An antibody Fv against a Megasphaera helix-turn-helix protein

The starting design was an antibody Fv, modelled against a helix and adjoining loop of its target, a DNA-binding helix-turn-helix protein from Megasphaera. All structures and binding effects here were model predictions, and experiments might show otherwise.

Target sequence: MPKVNLEFIKKRRKELHITQAEMATALGLSSSSGYNHYENGNRRFTANIMPMMAKILKCSIENLYT

Starting design: VH: QVQLQQPGAELVKPGASVKLSCKASGYTFTGYFMHWVKQRPGRGLEWIGRIAPDDGGAAYNEKFKSKATLQVDKPSSTAYMQLSSLTSEDSAVYYCARTGGRDPTRLDYWGQGTTLTVSS VL: QAVVTQESALTTSPGETVTLTCRSSTGAVTTGHAANWVQEKPDHLFTGLIGGTSNRIPGVPARFSGSLIGDKAALTITGGQTEDEAIYFCALFQIPRWVFGGGTKLTVL

The two are predicted to dock like this:
Amino acid sequence: MPKVNLEFIKKRRKELHITQAEMATALGLSSSSGYNHYENGNRRFTANIMPMMAKILKCSIENLYT
Amino acid sequence: QVQLQQPGAELVKPGASVKLSCKASGYTFTGYFMHWVKQRPGRGLEWIGRIAPDDGGAAYNEKFKSKATLQVDKPSSTAYMQLSSLTSEDSAVYYCARTGGRDPTRLDYWGQGTTLTVSS
Amino acid sequence: QAVVTQESALTTSPGETVTLTCRSSTGAVTTGHAANWVQEKPDHLFTGLIGGTSNRIPGVPARFSGSLIGDKAALTITGGQTEDEAIYFCALFQIPRWVFGGGTKLTVL
């Protein structure tokens, strides 16, 4: 089963100079700490978010998985 | 009260550089992003970039990456934008505006703008 | 890069309700665009009105409200006043940048 590549997501976000608060805003999440829980692996990214994640991070959906 | 203070005008020659200032007061400076916006008559507003004053991390509109450099001076609560290699296309009014660092959804307070004139 | 489009001009009368709209070339405006509305008065006096689609900035009169209507962001002025004559810009967050519309000149007659 493919697994979300949290290391890639974090690295790519930082390369693009995007803060976790900005990610939360663009994804429609209620707070930056909510995004932090996803990026740290404390909470699973949902499948419906992943297409927007790929758009924000300027990568393919396949890049978001190992 | 939140205030963003900018000089009213700057007159510079083509080819030079200029450093525009935005002095913040009435809030915790390091808790907010500072944004810079360009306004030319009849051309609307263009977002240049924003800087996080706590760590100096900046994001830019690709159009302005080679033109603008954003900086902050925390002790004076002042944001700066340096514009290089000035041409007549850089003549505009430049505003600073802020958003929250934890909630970047509102461009709530704006400076009065600095009118930059690049004259040959 | 997205183009953000607003009505170029609208006319209203004191006491009337008017709605300004803000459209993105990339598709429907969502809460993720955190639509902002900013008022410009002479001489280059900019005042934030609404951010995050619908959140009024402190001190802004209650007659200003923000919403999503269909695929657009909207600023509604309920019971407009003569001092509301101004240019209104919308800005959409298209991470990590903000993209401004061309502005709507509101005339109150």

The prefixes H: and L: mark the binder's heavy and light chains, and unprefixed residues belong to the target. Numbering runs sequentially along each chain.

At the target's loop, H:Phe33 rested on Thr19 and H:Arg50 hydrogen-bonded to the His17 backbone. H:Arg50 also formed a salt bridge with Glu22 on the helix, where H:Pro104 covered Ala21 and Glu22, H:Thr105 met Thr25, and L:Phe93 lay across Glu22 and Thr25. L:Ile95 nestled among Ile18, Glu22, Met23, Ala26 and Ile56. In each round, a script mutated the parent sequence, meaning the best design so far.

Round 1. H:Arg102Gln, L:Gly32Met and L:Arg97Tyr were introduced together. H:Arg102 had grazed Ala21 and Ser32, L:Gly32 had grazed Thr25 and Ala26, and L:Arg97 had made no lasting contact. The complex was predicted to form far less readily. No reliable pose emerged, and the loss could not be assigned to any one mutation.

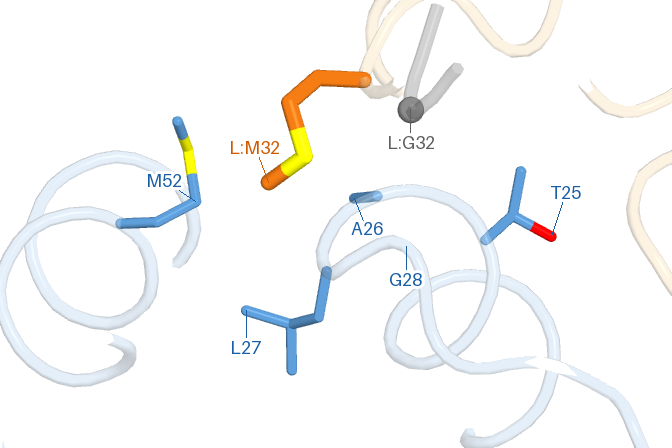
L:Gly32Met near Thr25, Ala26, Leu27, Gly28 and Met52, with the old side chain gray, the new one orange and the target's residues blue. In every panel, a dashed line is a polar contact in that particular model; some don't hold up in repeat predictions, and the text doesn't count them.

Round 2. L:Phe93Leu replaced the CDR-L3 ring that lay across Glu22 and Thr25. The variant's affinity was estimated to be far below that of the parent sequence, and its placement was uncertain. Leucine is hydrophobic too, so the helix probably needed the broad, flat face of the ring.

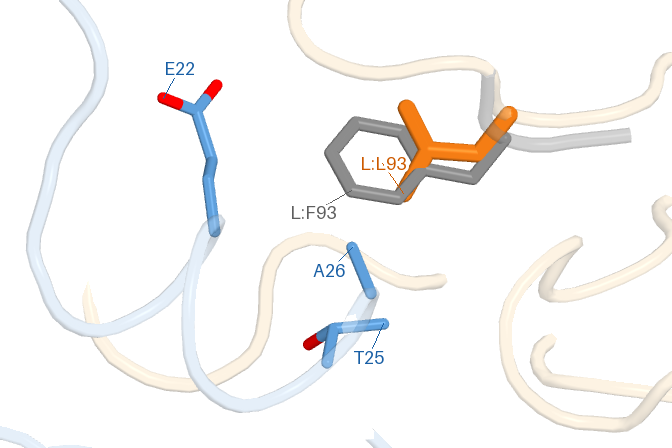
L:Phe93Leu beside Glu22, Thr25 and Ala26.

Round 3. H:Pro104Gly, L:Gly32Leu and L:Pro96Leu altered three loops. H:Pro104 had covered Ala21 and Glu22, while L:Gly32 had skimmed Thr25 and Ala26, and L:Pro96 had skimmed Ile18 and Glu22. Predicted affinity turned out much lower, with no dependable pose. Removing prolines may have loosened the loops, although the added bulk at L:32 could also have been responsible.

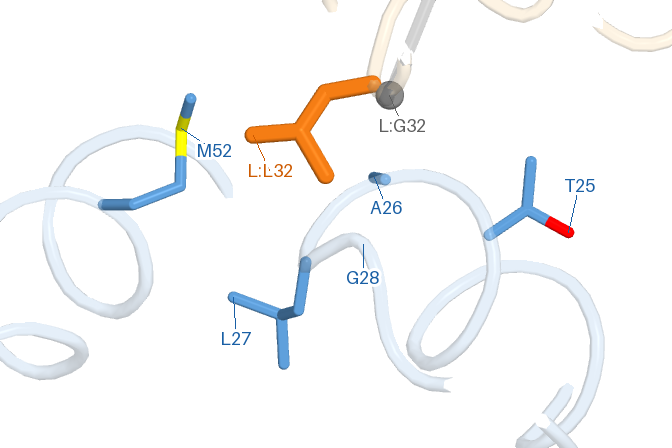
L:Gly32Leu, laid onto the earlier design's pose, near Thr25, Ala26, Leu27, Gly28 and Met52.

Round 4. H:Pro104Ser, L:Phe93Gly and L:Pro96Ile changed three residues around Glu22. The first two had also covered Ala21 and Thr25, respectively, and the third had brushed Ile18. Binding was expected to be far weaker than that of the parent sequence. The Fv could not be placed with confidence. Given round 2, losing the ring was a plausible cause, though not an isolated one.

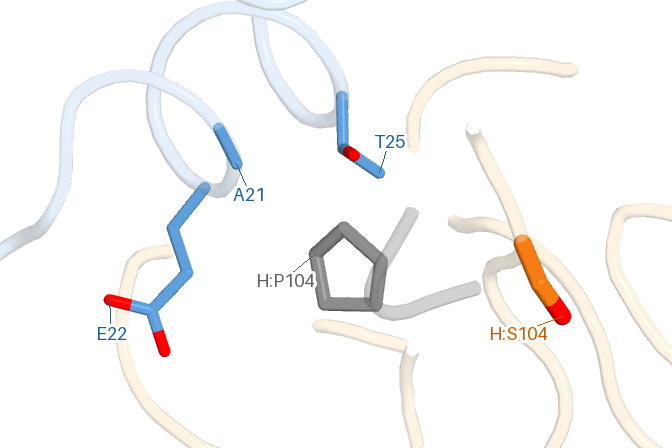
H:Pro104Ser, laid onto the earlier design's pose, beside Ala21, Glu22 and Thr25.

Round 5. H:Pro104Ser was tested alone, removing the CDR-H3 proline from Ala21 and Glu22. The complex was predicted to form less readily. Serine only brushed Ala21 and Thr25, which suggested that proline had supplied both a nonpolar surface and a useful constraint on the backbone.

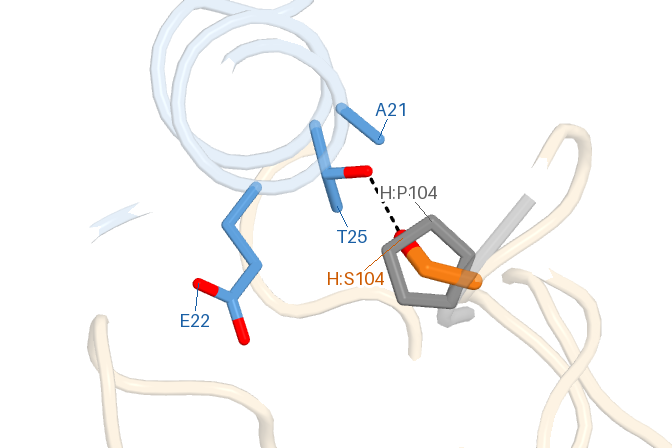
H:Pro104Ser with Ala21, Glu22 and Thr25.

Round 6. L:His33Ser, L:Phe93Trp and L:Ile95Val were combined. L:His33 had no steady partner, L:Phe93 had covered Glu22 and Thr25, and L:Ile95 had filled the patch around Ile18, Ala26 and Ile56. Estimated affinity fell far below that of the parent sequence, and no convincing pose was found. Tryptophan may have been too large, but this round could not separate the mutations.

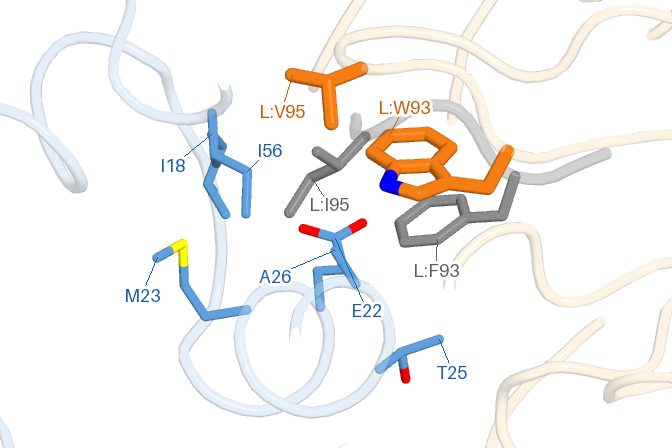
L:Ile95Val and L:Phe93Trp, laid onto the earlier design's pose, among Ile18, Glu22, Met23, Thr25, Ala26 and Ile56.

Round 7. L:Ala34Leu enlarged a CDR-L1 residue that had just reached Thr25. Computed affinity came out much lower, and the binding mode was unresolved. With H:Thr105 and L:Phe93 already against Thr25, there was probably little room for leucine.

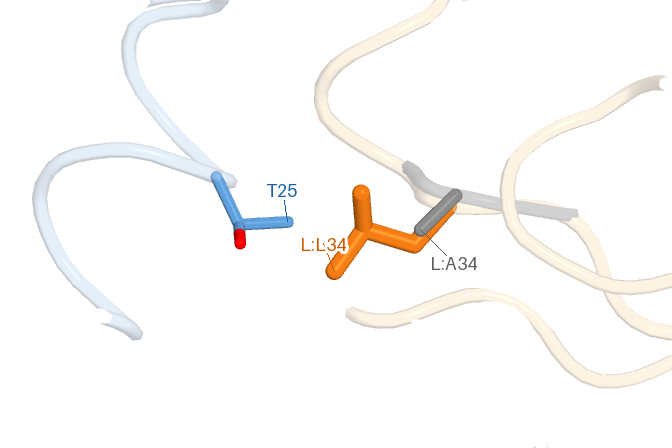
L:Ala34Leu, laid onto the earlier design's pose, next to Thr25.

Round 8. L:Gly32Leu was tested alone, at the CDR-L1 glycine that skimmed Thr25 and Ala26. Far weaker binding was expected than for the parent sequence, and no trustworthy pose emerged. Glycine may have allowed a close approach to the helix, or a loop shape that larger residues disfavor. This mutation could by itself have accounted for round 3.

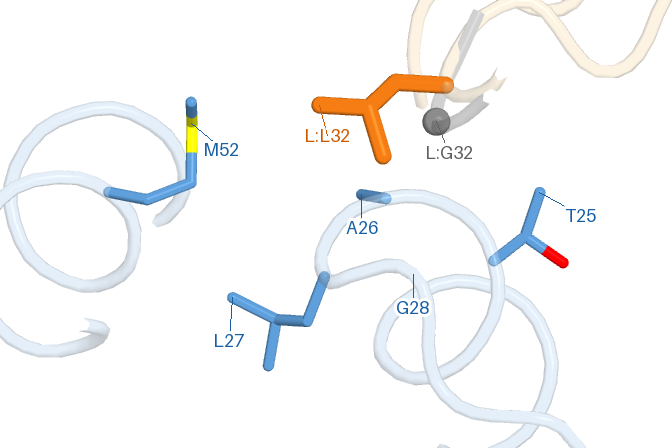
L:Gly32Leu near Thr25, Ala26, Leu27, Gly28 and Met52.

Round 9. H:Ala58His changed a CDR-H2 residue in faint contact with His17. The complex was predicted to form more readily, and the variant became the parent sequence. The new histidine touched His17 just as faintly, so the contacts did not explain the gain.

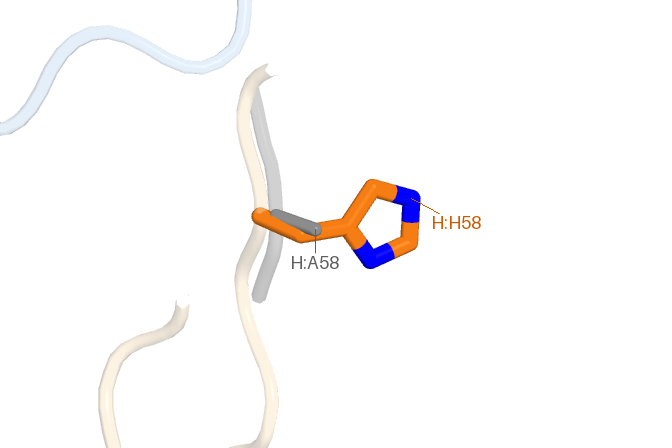
H:Ala58His, with no target residue close enough to be drawn.

Round 10. L:Ile95Phe put a ring in place of the CDR-L3 side chain that lay among Ile18, Glu22, Met23, Ala26 and Ile56. Affinity was estimated to be much lower than that of the parent sequence, with no secure placement. Although largely hydrophobic, this patch seemed too confined for phenylalanine.

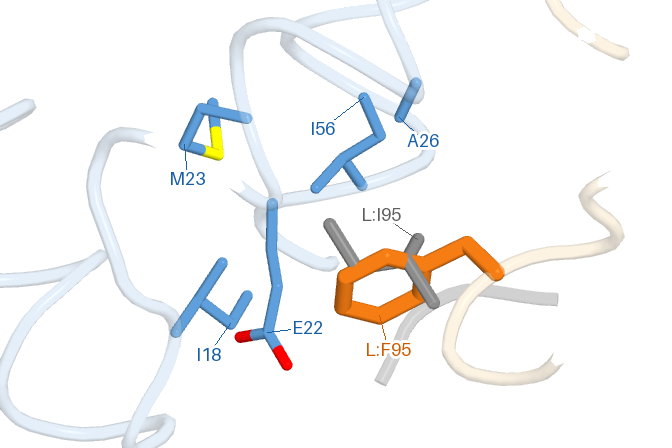
L:Ile95Phe among Ile18, Glu22, Met23, Ala26 and Ile56.

Round 11. L:His33Ser, L:Ile95Val and L:Arg97Thr were made together. Of the old residues, only L:Ile95 had held steady contacts, in the same hydrophobic patch. Predicted affinity turned out higher, and all three mutations entered the parent sequence. Valine kept Ile18, Glu22, Ala26 and Ile56 but lost Met23, while neighboring L:Pro96 settled against Ile18. The new serine and threonine had no steady partners. A smaller residue may have let CDR-L3 sit closer, but no single mutation could be credited. The result also cast suspicion on L:Phe93Trp in round 6, which had shared two of these mutations.

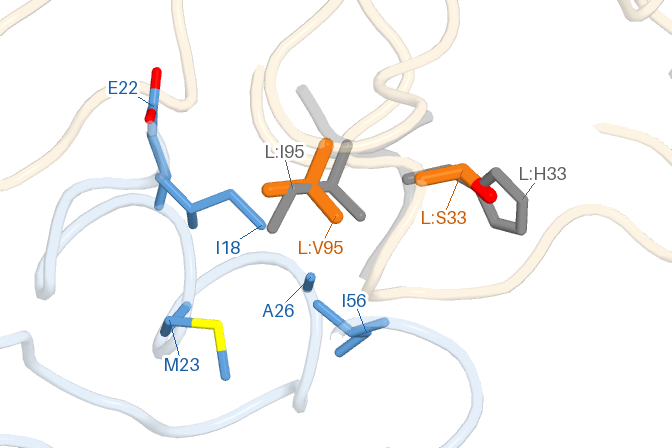
L:Ile95Val and L:His33Ser, shown with Ile18, Glu22, Met23, Ala26 and Ile56.

Round 12. H:Arg50Lys exchanged the CDR-H2 arginine that bridged Glu22 and the His17 backbone. Binding was expected to be far weaker than that of the parent sequence. Lysine kept the salt bridge but lost the backbone hydrogen bond, and H:Phe33 lost a contact it had by then made with Glu22. Charge alone was apparently insufficient: arginine's forked guanidinium group can serve two partners more easily than lysine's single amine.

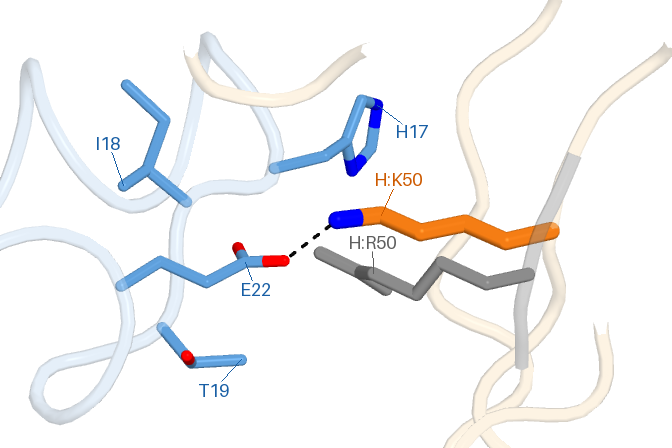
H:Arg50Lys with His17, Ile18, Thr19 and Glu22.

Round 13. H:Phe33Val, H:Gly101Arg and L:Ala34Leu were combined. H:Phe33 had rested on Thr19 and Glu22, H:Gly101 had grazed Ala21, and L:Ala34 had grazed Thr25. The complex was predicted to form much less readily. Valine made no lasting contact, and arginine only brushed Thr19 and Ala21. Leucine pressed against Thr25, while H:Thr105 and L:Phe93 lost their hold on it. This fitted the crowding inferred in round 7, though the other mutations may have contributed.

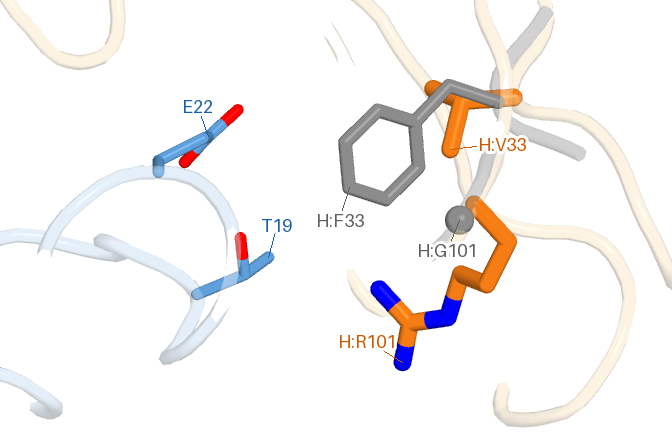
H:Phe33Val and H:Gly101Arg, shown with Thr19 and Glu22.

Round 14. H:Pro104Ala returned to the proline over Ala21 and Glu22. The variant's affinity was estimated to be lower than that of the parent sequence. Alanine made only glancing contact with Glu22 and Thr25. Since alanine and serine both fell short, the likely loss was proline's ring, whatever the polarity of its replacement.

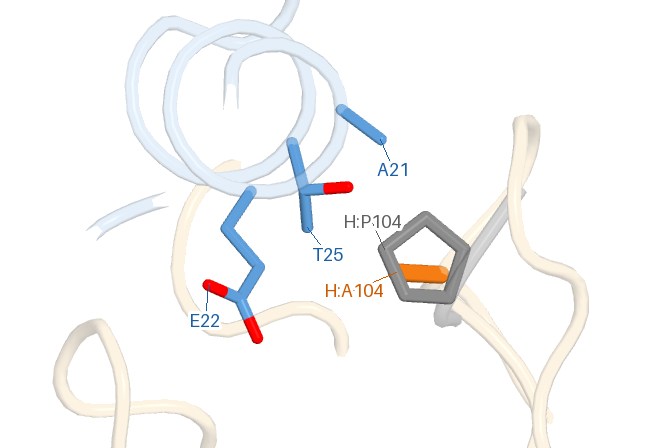
H:Pro104Ala beside Ala21, Glu22 and Thr25.

Round 15. L:Val95Leu lengthened the side chain that met Ile18, Glu22, Ala26 and Ile56. Computed affinity came out far lower, with no reliable pose. Isoleucine, which is the same size as leucine, had been accommodated, so shape seemed to matter. Isoleucine and valine both branch at the beta carbon, whereas leucine and phenylalanine carry their bulk farther out.

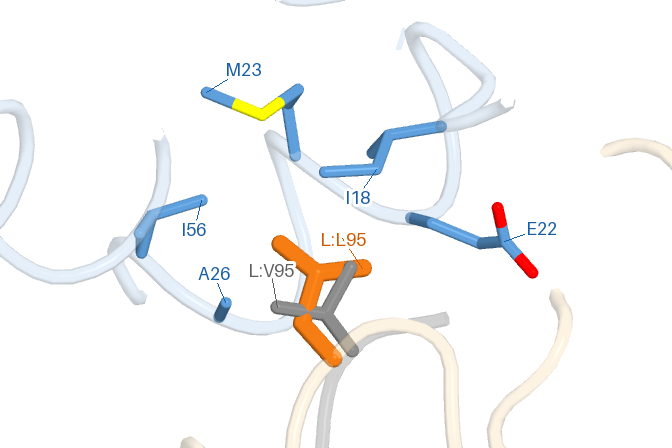
L:Val95Leu among Ile18, Glu22, Met23, Ala26 and Ile56.

Round 16. H:Phe33Met replaced the CDR-H1 ring on Thr19 and Glu22 with a flexible chain. Binding was expected to be on par with that of the parent sequence, which was retained. Methionine kept the Glu22 contact but not the one with Thr19. Nonpolar reach therefore seemed more important here than aromatic character.

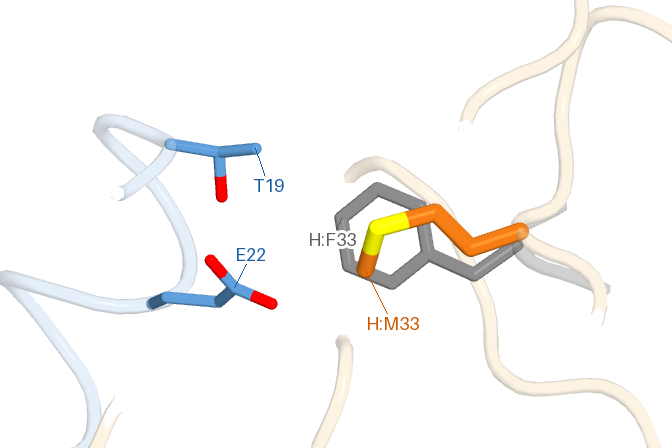
H:Phe33Met beside Thr19 and Glu22.

Round 17. H:Phe33Thr, H:His58Ser and L:Gly32Tyr were introduced together. H:Phe33 had covered Thr19 and Glu22, H:His58 had brushed His17, and L:Gly32 had skimmed Thr25 and Ala26. The complex was predicted to form far less readily. Threonine, like valine before it, appeared too short to hold the target, and serine still brushed His17. Tyrosine lay against Leu27 and Gly28, but these new contacts did not rescue the combination, and the blame could not be apportioned.

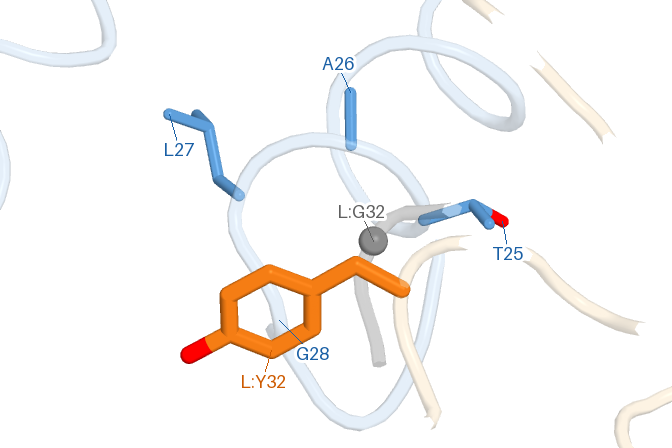
L:Gly32Tyr near Thr25, Ala26, Leu27 and Gly28.

Round 18. H:Gly101Thr added a side chain to a CDR-H3 glycine that had grazed Ala21. Affinity was estimated to be higher than that of the parent sequence, and the mutation was kept. Threonine still only grazed Ala21, so the contacts offered no explanation. It may have steadied the loop by restricting its backbone.

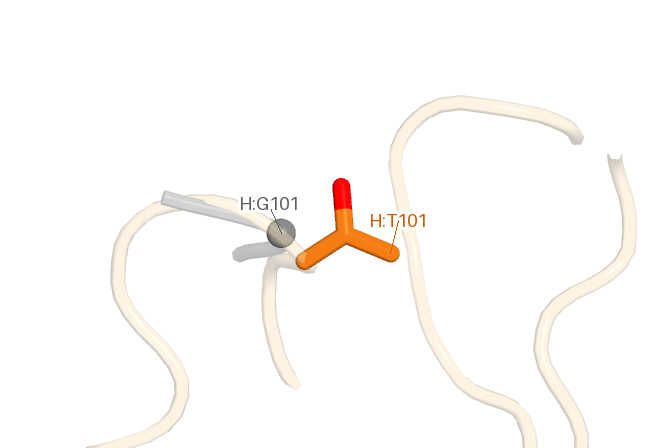
H:Gly101Thr, with no target residue near enough to be drawn.

The variant from round 18 was the best overall, carrying H:Ala58His, H:Gly101Thr, L:His33Ser, L:Ile95Val and L:Arg97Thr. Its interface was modelled with confidence, and it was predicted to bind far better than the starting design.

Final design: VH: QVQLQQPGAELVKPGASVKLSCKASGYTFTGYFMHWVKQRPGRGLEWIGRIAPDDGGHAYNEKFKSKATLQVDKPSSTAYMQLSSLTSEDSAVYYCARTGTRDPTRLDYWGQGTTLTVSS VL: QAVVTQESALTTSPGETVTLTCRSSTGAVTTGSAANWVQEKPDHLFTGLIGGTSNRIPGVPARFSGSLIGDKAALTITGGQTEDEAIYFCALFQVPTWVFGGGTKLTVL

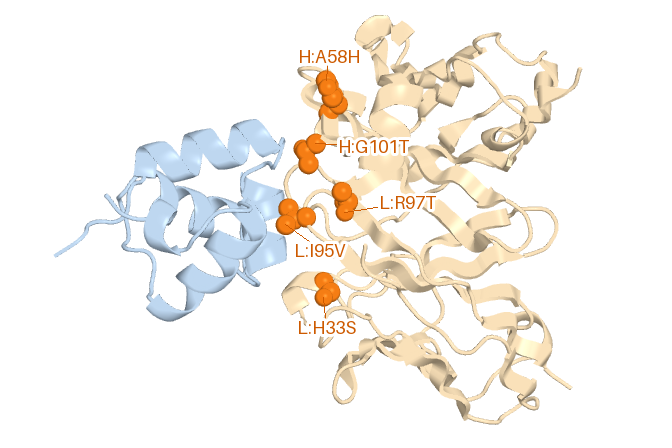
The whole final complex, with the target pale blue, the binder pale orange and the side chains that differ from the start as orange spheres.

The predictions favored a binder that surrounded Glu22 and fitted closely along its helix. They favored arginine at H:50, to engage both Glu22 and the His17 backbone, proline at H:104 over Ala21 and Glu22, and phenylalanine at L:93 across Glu22 and Thr25. The patch around Ile18, Ala26 and Ile56 suited a compact, beta-branched hydrophobic residue at L:95, while H:33 suited a long nonpolar one, either phenylalanine or methionine. H:Thr105 on Thr25 and L:Pro96 on Ile18 completed the interface, although neither was varied alone.

The predictions disfavored bulk at L:32 and L:34, leucine at L:93, leucine or phenylalanine at L:95, lysine at H:50, and serine or alanine at H:104. Short side chains at H:33 also looked unsuitable, though they were seen only in combinations. The preferred design preserved the central contacts, trimmed L:95 to valine, and otherwise changed only the margins, with histidine at H:58, threonine at H:101 and small polar residues at L:33 and L:97.